# Mutations in a nanobody modelled against a GIY-YIG nuclease family protein

Target, a GIY-YIG nuclease family protein from Cyanobacteriota: MTDDVEVQALAILDSLTNTPFEQCIPITRSFKNVTANASIYAVRHRELGLLYVGKTRYSRERFRDGHKAFLWSWLDHYDPEDVRLLLYPLDFIQLQTLSSSLEAIIIAAAKPPYNARYPARD

Starting nanobody, numbered sequentially along the chain: QVQLVESGGGLVQAGGSLRLSCAASGRGFSLYSVGWFRQAPGKERDIVAAISGNAVYTYYADSVKGRFTISRDNAKNTVYLQMNSLKPEDTAVYYCNAQVLNLPVLILIVSWGQGTQVTVSS

All structures and binding outcomes here come from computation, not experiment.

## Round 1: S33F

The binder's Ser33, in CDR1, hydrogen-bonds to target Asp91 and lies against Phe92. With phenylalanine here, the design is expected to be a much weaker binder. No reliable pose emerges, probably because the ring is too bulky and cannot replace the hydroxyl's bond.

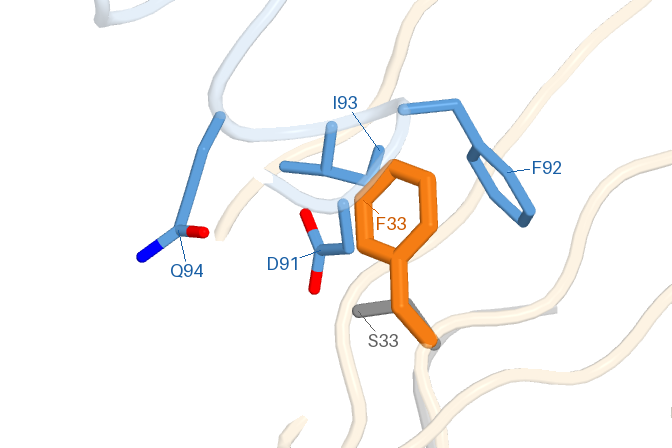
S33F (old side chain gray, new orange) overlaid on the earlier pose, near target Asp91 and Phe92 (blue). Only one of the repeated predictions is pictured each time, with dashes for its possible hydrogen bonds; some don't hold up in repeat predictions, and the text doesn't count them.

## Round 2: S33A/G35F

Ser33 loses its hydroxyl, while Gly35, a CDR1 residue that grazes target Phe92, gains a ring. The pair brings a large predicted loss, and the complex cannot be modelled with confidence. The missing bond to Asp91, crowding of Phe92, or both could be responsible.

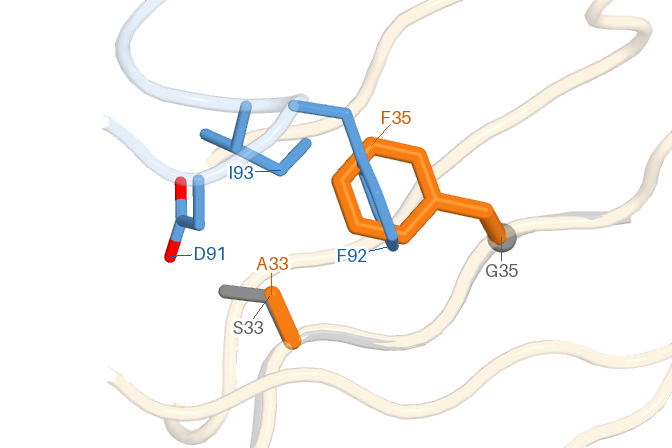
S33A/G35F overlaid on the earlier pose, near target Asp91, Phe92 and Ile93.

## Round 3: L103I

Leu103 in CDR3 rests on target Tyr88. Isoleucine leaves the prediction essentially level, so leucine stays. The contact persists, suggesting that either branching pattern suits this aromatic surface.

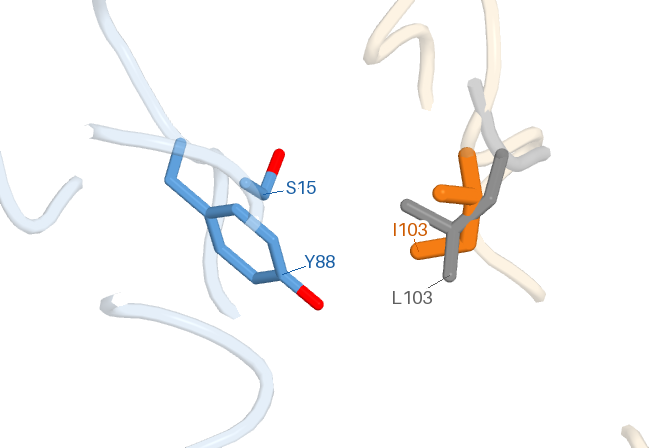
L103I with target Ser15 and Tyr88.

## Round 4: Y57V

Tyr57 in CDR2 hydrogen-bonds to target Asp4 and packs against Asp4, Ile93 and Leu98. The valine variant comes out behind in the prediction. Only the Ile93 contact survives, so valine appears too short to span these residues.

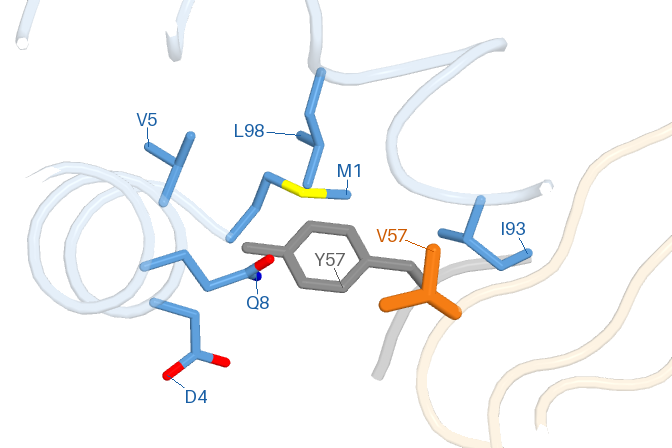
Y57V with target Asp4, Ile93 and Leu98.

## Round 5: A50V

Ala50 in CDR2 sits against target Phe92 and Ile93. Valine scores far below the running best in the prediction and yields no dependable pose. There is probably little room beyond alanine's methyl group.

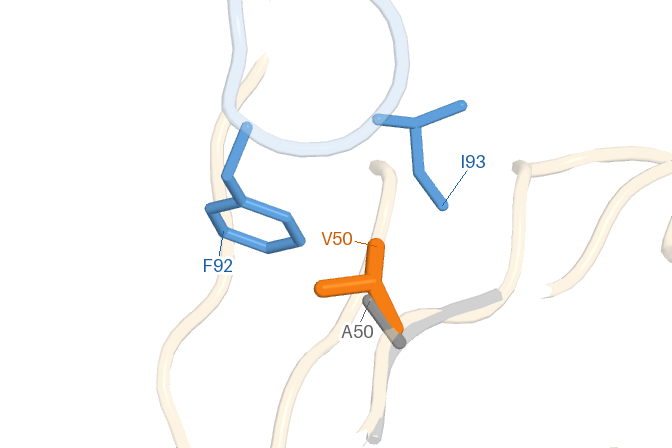
A50V overlaid on the earlier pose, near target Phe92 and Ile93.

## Round 6: L101W

Leu101 in CDR3 contacts Tyr88 and Pro89 on a target strand. Tryptophan produces a large predicted loss. Its placement is uncertain, but the indole may be too big to fit against the strand.

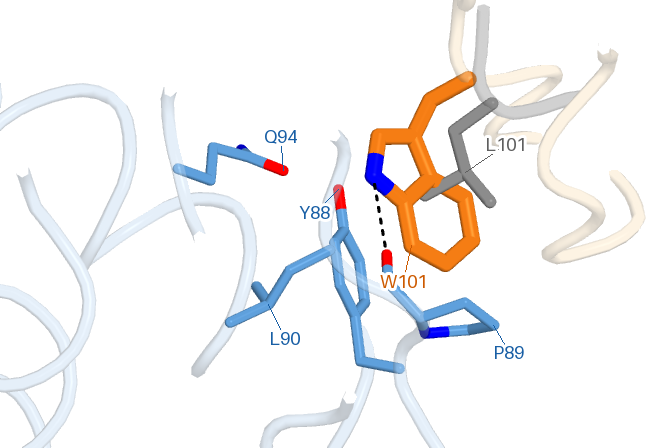
L101W with target Tyr88, Pro89 and Leu90.

## Round 7: L101T

The same leucine, over target Tyr88 and Pro89, becomes threonine. This design is expected to be a stronger binder and becomes the running best. Thr101 keeps both contacts and adds a hydrogen bond to the Pro89 backbone, a plausible source of the gain. Binder Asn54 also bonds to target Asp4, and binder Leu108 reaches Pro89. Binder Ser33 and Ala50 slip off target Phe92, and binder Tyr59 off Thr97.

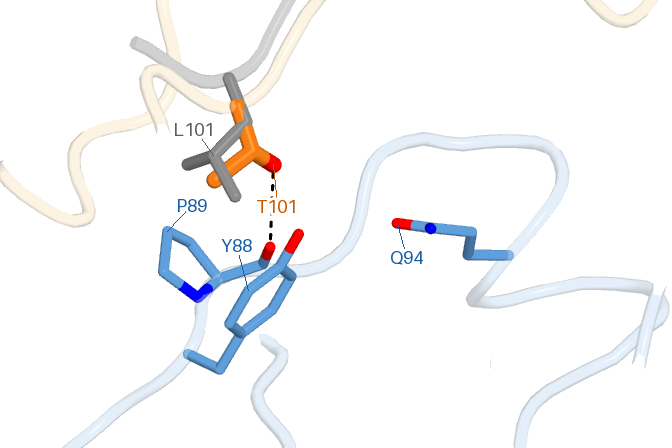
L101T with target Tyr88 and Pro89.

## Round 8: N54H/Y59W

In CDR2, Asn54 bonds to target Asp4 and Tyr59 leans on target Gln96. The double mutant comes out ahead in the prediction, and both mutations are carried forward.

His54 lies against target Thr2 and Asp3, bonding to Asp3 through its backbone. Binder Ser52 and the backbones of Gly53 and Ala55 also bond to Asp3, so the loop now cradles this aspartate. Trp59 covers target Phe92, which the framework's Phe37 no longer touches. Either rearrangement could help, and neither mutation is tested alone.

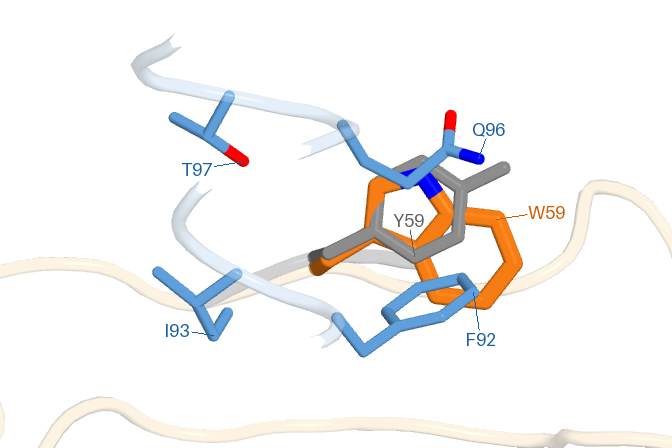
Y59W with target Phe92, Ile93, Gln96 and Thr97.

## Round 9: S52V

Ser52 supplies one of CDR2's hydrogen bonds to target Asp3. The valine variant is expected to be a far weaker binder and has no credible pose. A nonpolar branch probably disrupts the cluster of donors around the carboxylate.

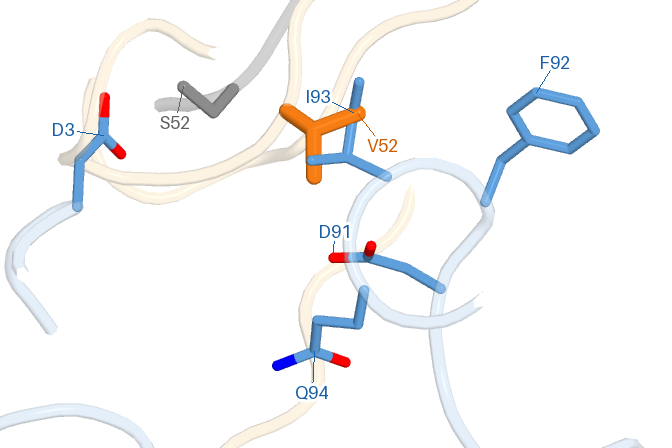
S52V overlaid on the earlier pose, near target Asp3 and Asp91.

## Round 10: S33T

Binder Ser33 now both touches and hydrogen-bonds to target Asp91. Threonine gives a predicted gain and joins the running best. It preserves the bond and adds contact with target Ile93, as does binder Tyr57. The extra methyl likely fills a small gap without sacrificing the hydroxyl.

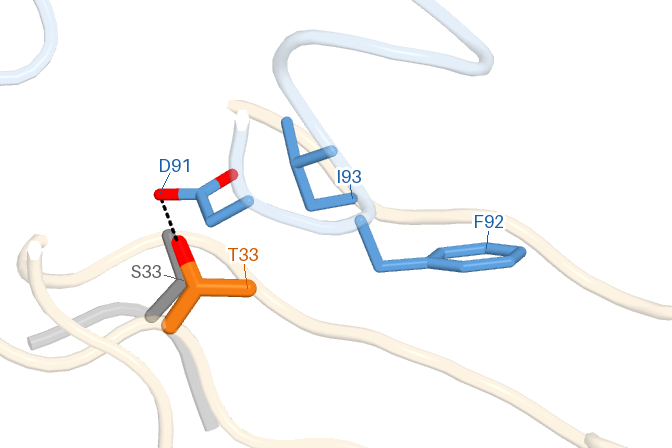
S33T with target Asp91, Phe92 and Ile93.

## Round 11: V56H/T101M

Val56 in CDR2 touches target Asp3 and bonds to it through its backbone, while Thr101 lies on Tyr88 and Pro89 and bonds to the latter's backbone. The predicted result is roughly a tie, and neither mutation is kept.

His56 bonds to Asp3 and reaches target Met1, and binder Tyr57 shifts from Asp3 toward Asp4 and Val5. Met101 retains the packing without the hydrogen bond, while binder Leu103 and Leu108 lose Tyr88 and Pro89, respectively. Gains and losses may cancel.

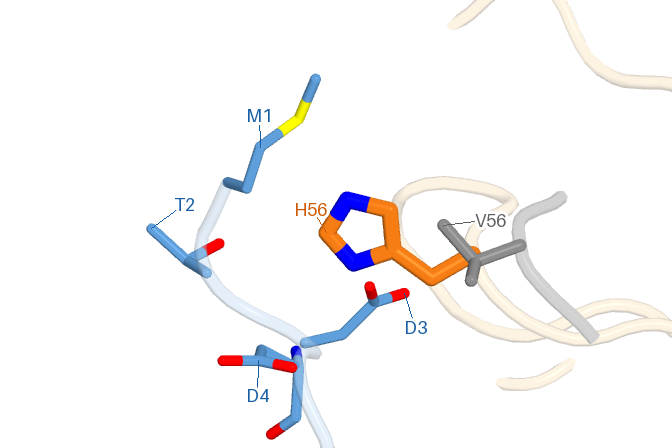
V56H with target Met1, Asp3 and Asp4.

## Round 12: T33S/A50E

Binder Thr33, touching target Asp91 and Ile93, reverts to serine, and Ala50, against Phe92 and Ile93, becomes glutamate. The design falls far behind in the prediction, with no trustworthy pose. Because earlier designs tolerate serine, a large charged group in a tight nonpolar site is the likelier cause, though it is not isolated.

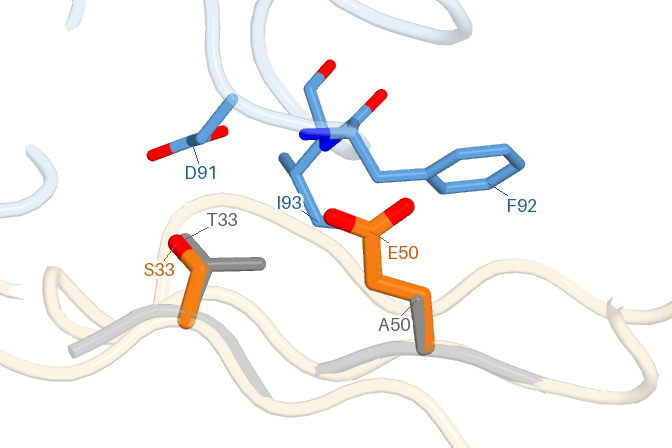
T33S/A50E overlaid on the earlier pose, near target Asp91, Phe92 and Ile93.

## Round 13: L106D/I107V

In CDR3, Leu106 rests on target Leu86 and Tyr88, and Ile107 only brushes Pro89. Together the mutations give a predicted loss. Asp106 trades that packing for a hydrogen bond to target Ser15, Val107 remains peripheral, and binder Tyr57 loses Asp3. The lost hydrophobic cover may matter most, but the two effects cannot be separated.

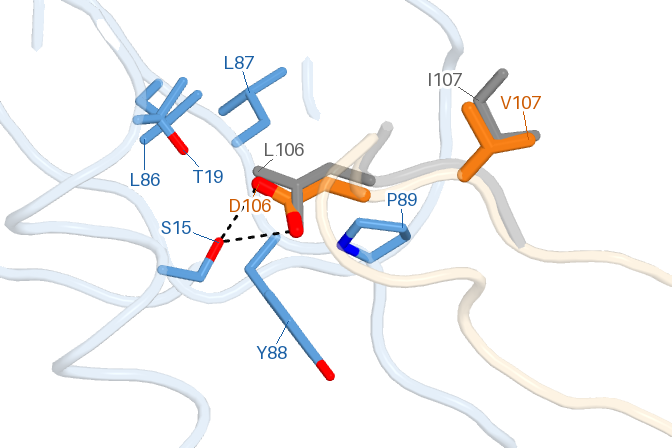
L106D/I107V with target Ser15, Leu86, Tyr88 and Pro89.

## Round 14: T33N

Binder Thr33 bonds to target Asp91 and touches Ile93. Asparagine scores far below it in the prediction. Asn33 makes the same contacts, so these alone do not explain the drop. The larger amide may disturb its neighbours: binder Tyr57 loses Ile93, and Trp59 gives way to Phe37 and Gln99 on target Phe92.

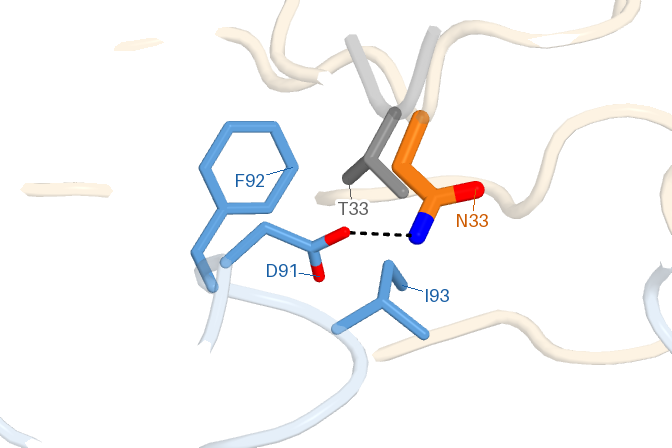
T33N with target Asp91, Phe92 and Ile93.

## Round 15: G53D

Gly53 in CDR2 offers a backbone hydrogen bond to target Asp3. With aspartate, the design is expected to be a weaker binder. Asp53 holds no lasting target contact, perhaps because the carboxylates repel or the loop needs glycine's flexibility.

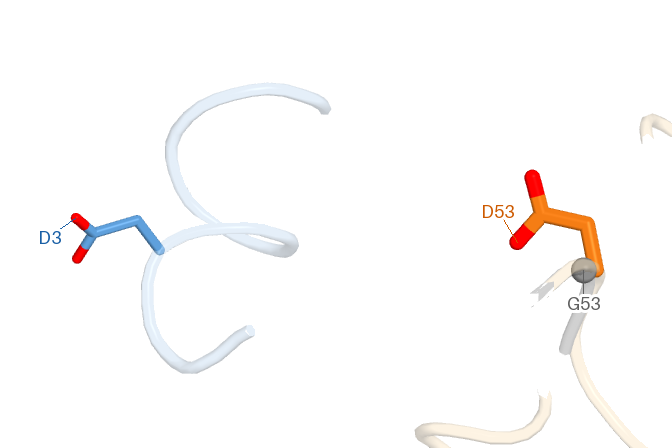
G53D with target Asp3.

## Round 16: V56K

Binder Val56 meets target Asp3 through packing and a backbone bond. Lysine makes no appreciable difference to the prediction and is not adopted. It keeps both interactions and adds a salt bridge to target Asp4, while binder Tyr57 bonds to the Val5 backbone. These additions bring no evident benefit, possibly because water competes for them.

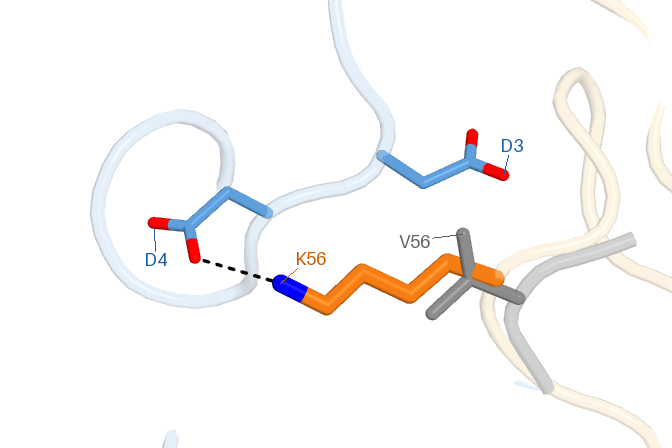
V56K with target Asp3 and Asp4.

## The final design

The best design overall carries S33T/N54H/Y59W/L101T. It has a confidently modelled interface and is expected to be a much stronger binder than the starting nanobody.

Final sequence: QVQLVESGGGLVQAGGSLRLSCAASGRGFSLYTVGWFRQAPGKERDIVAAISGHAVYTWYADSVKGRFTISRDNAKNTVYLQMNSLKPEDTAVYYCNAQVTNLPVLILIVSWGQGTQVTVSS

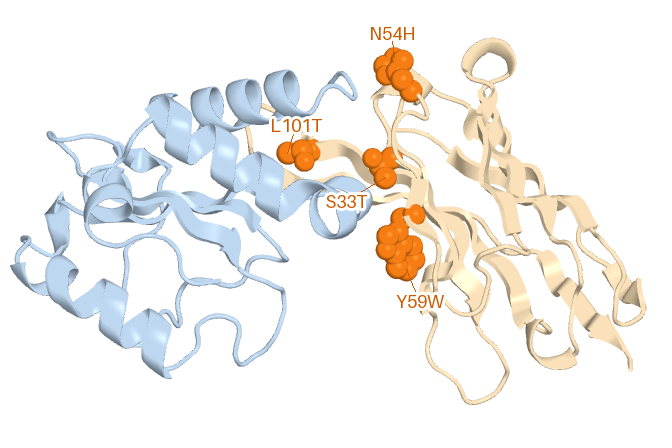
The final complex, with the target pale blue, the binder pale orange and mutated side chains as orange spheres.

## What this target wants from a binder

Around target Asp91, Phe92 and Ile93, the predictions favor a close fit: threonine at binder position 33, alanine at 50, and a long aromatic residue at 57 that also reaches Leu98. Binder Ile47 and Trp59 cover Phe92, while Gln99 bonds to its backbone.

At target Asp3, they favor a CDR2 loop rich in hydrogen-bond donors, with Ser52, Gly53 and the backbone of residues 54 to 56. His54 and Trp59 are supported only as a pair, and position 56 appears permissive.

Along the target's Leu86 to Pro89 strand, they favor threonine at binder position 101, leucine or isoleucine at 103, and probably a hydrophobic residue at 106.

The predictions argue against side chains larger than threonine at 33 or alanine at 50, tryptophan at 101, valine at 52 or 57, and aspartate at 53. An added polar contact does not by itself ensure a predicted gain.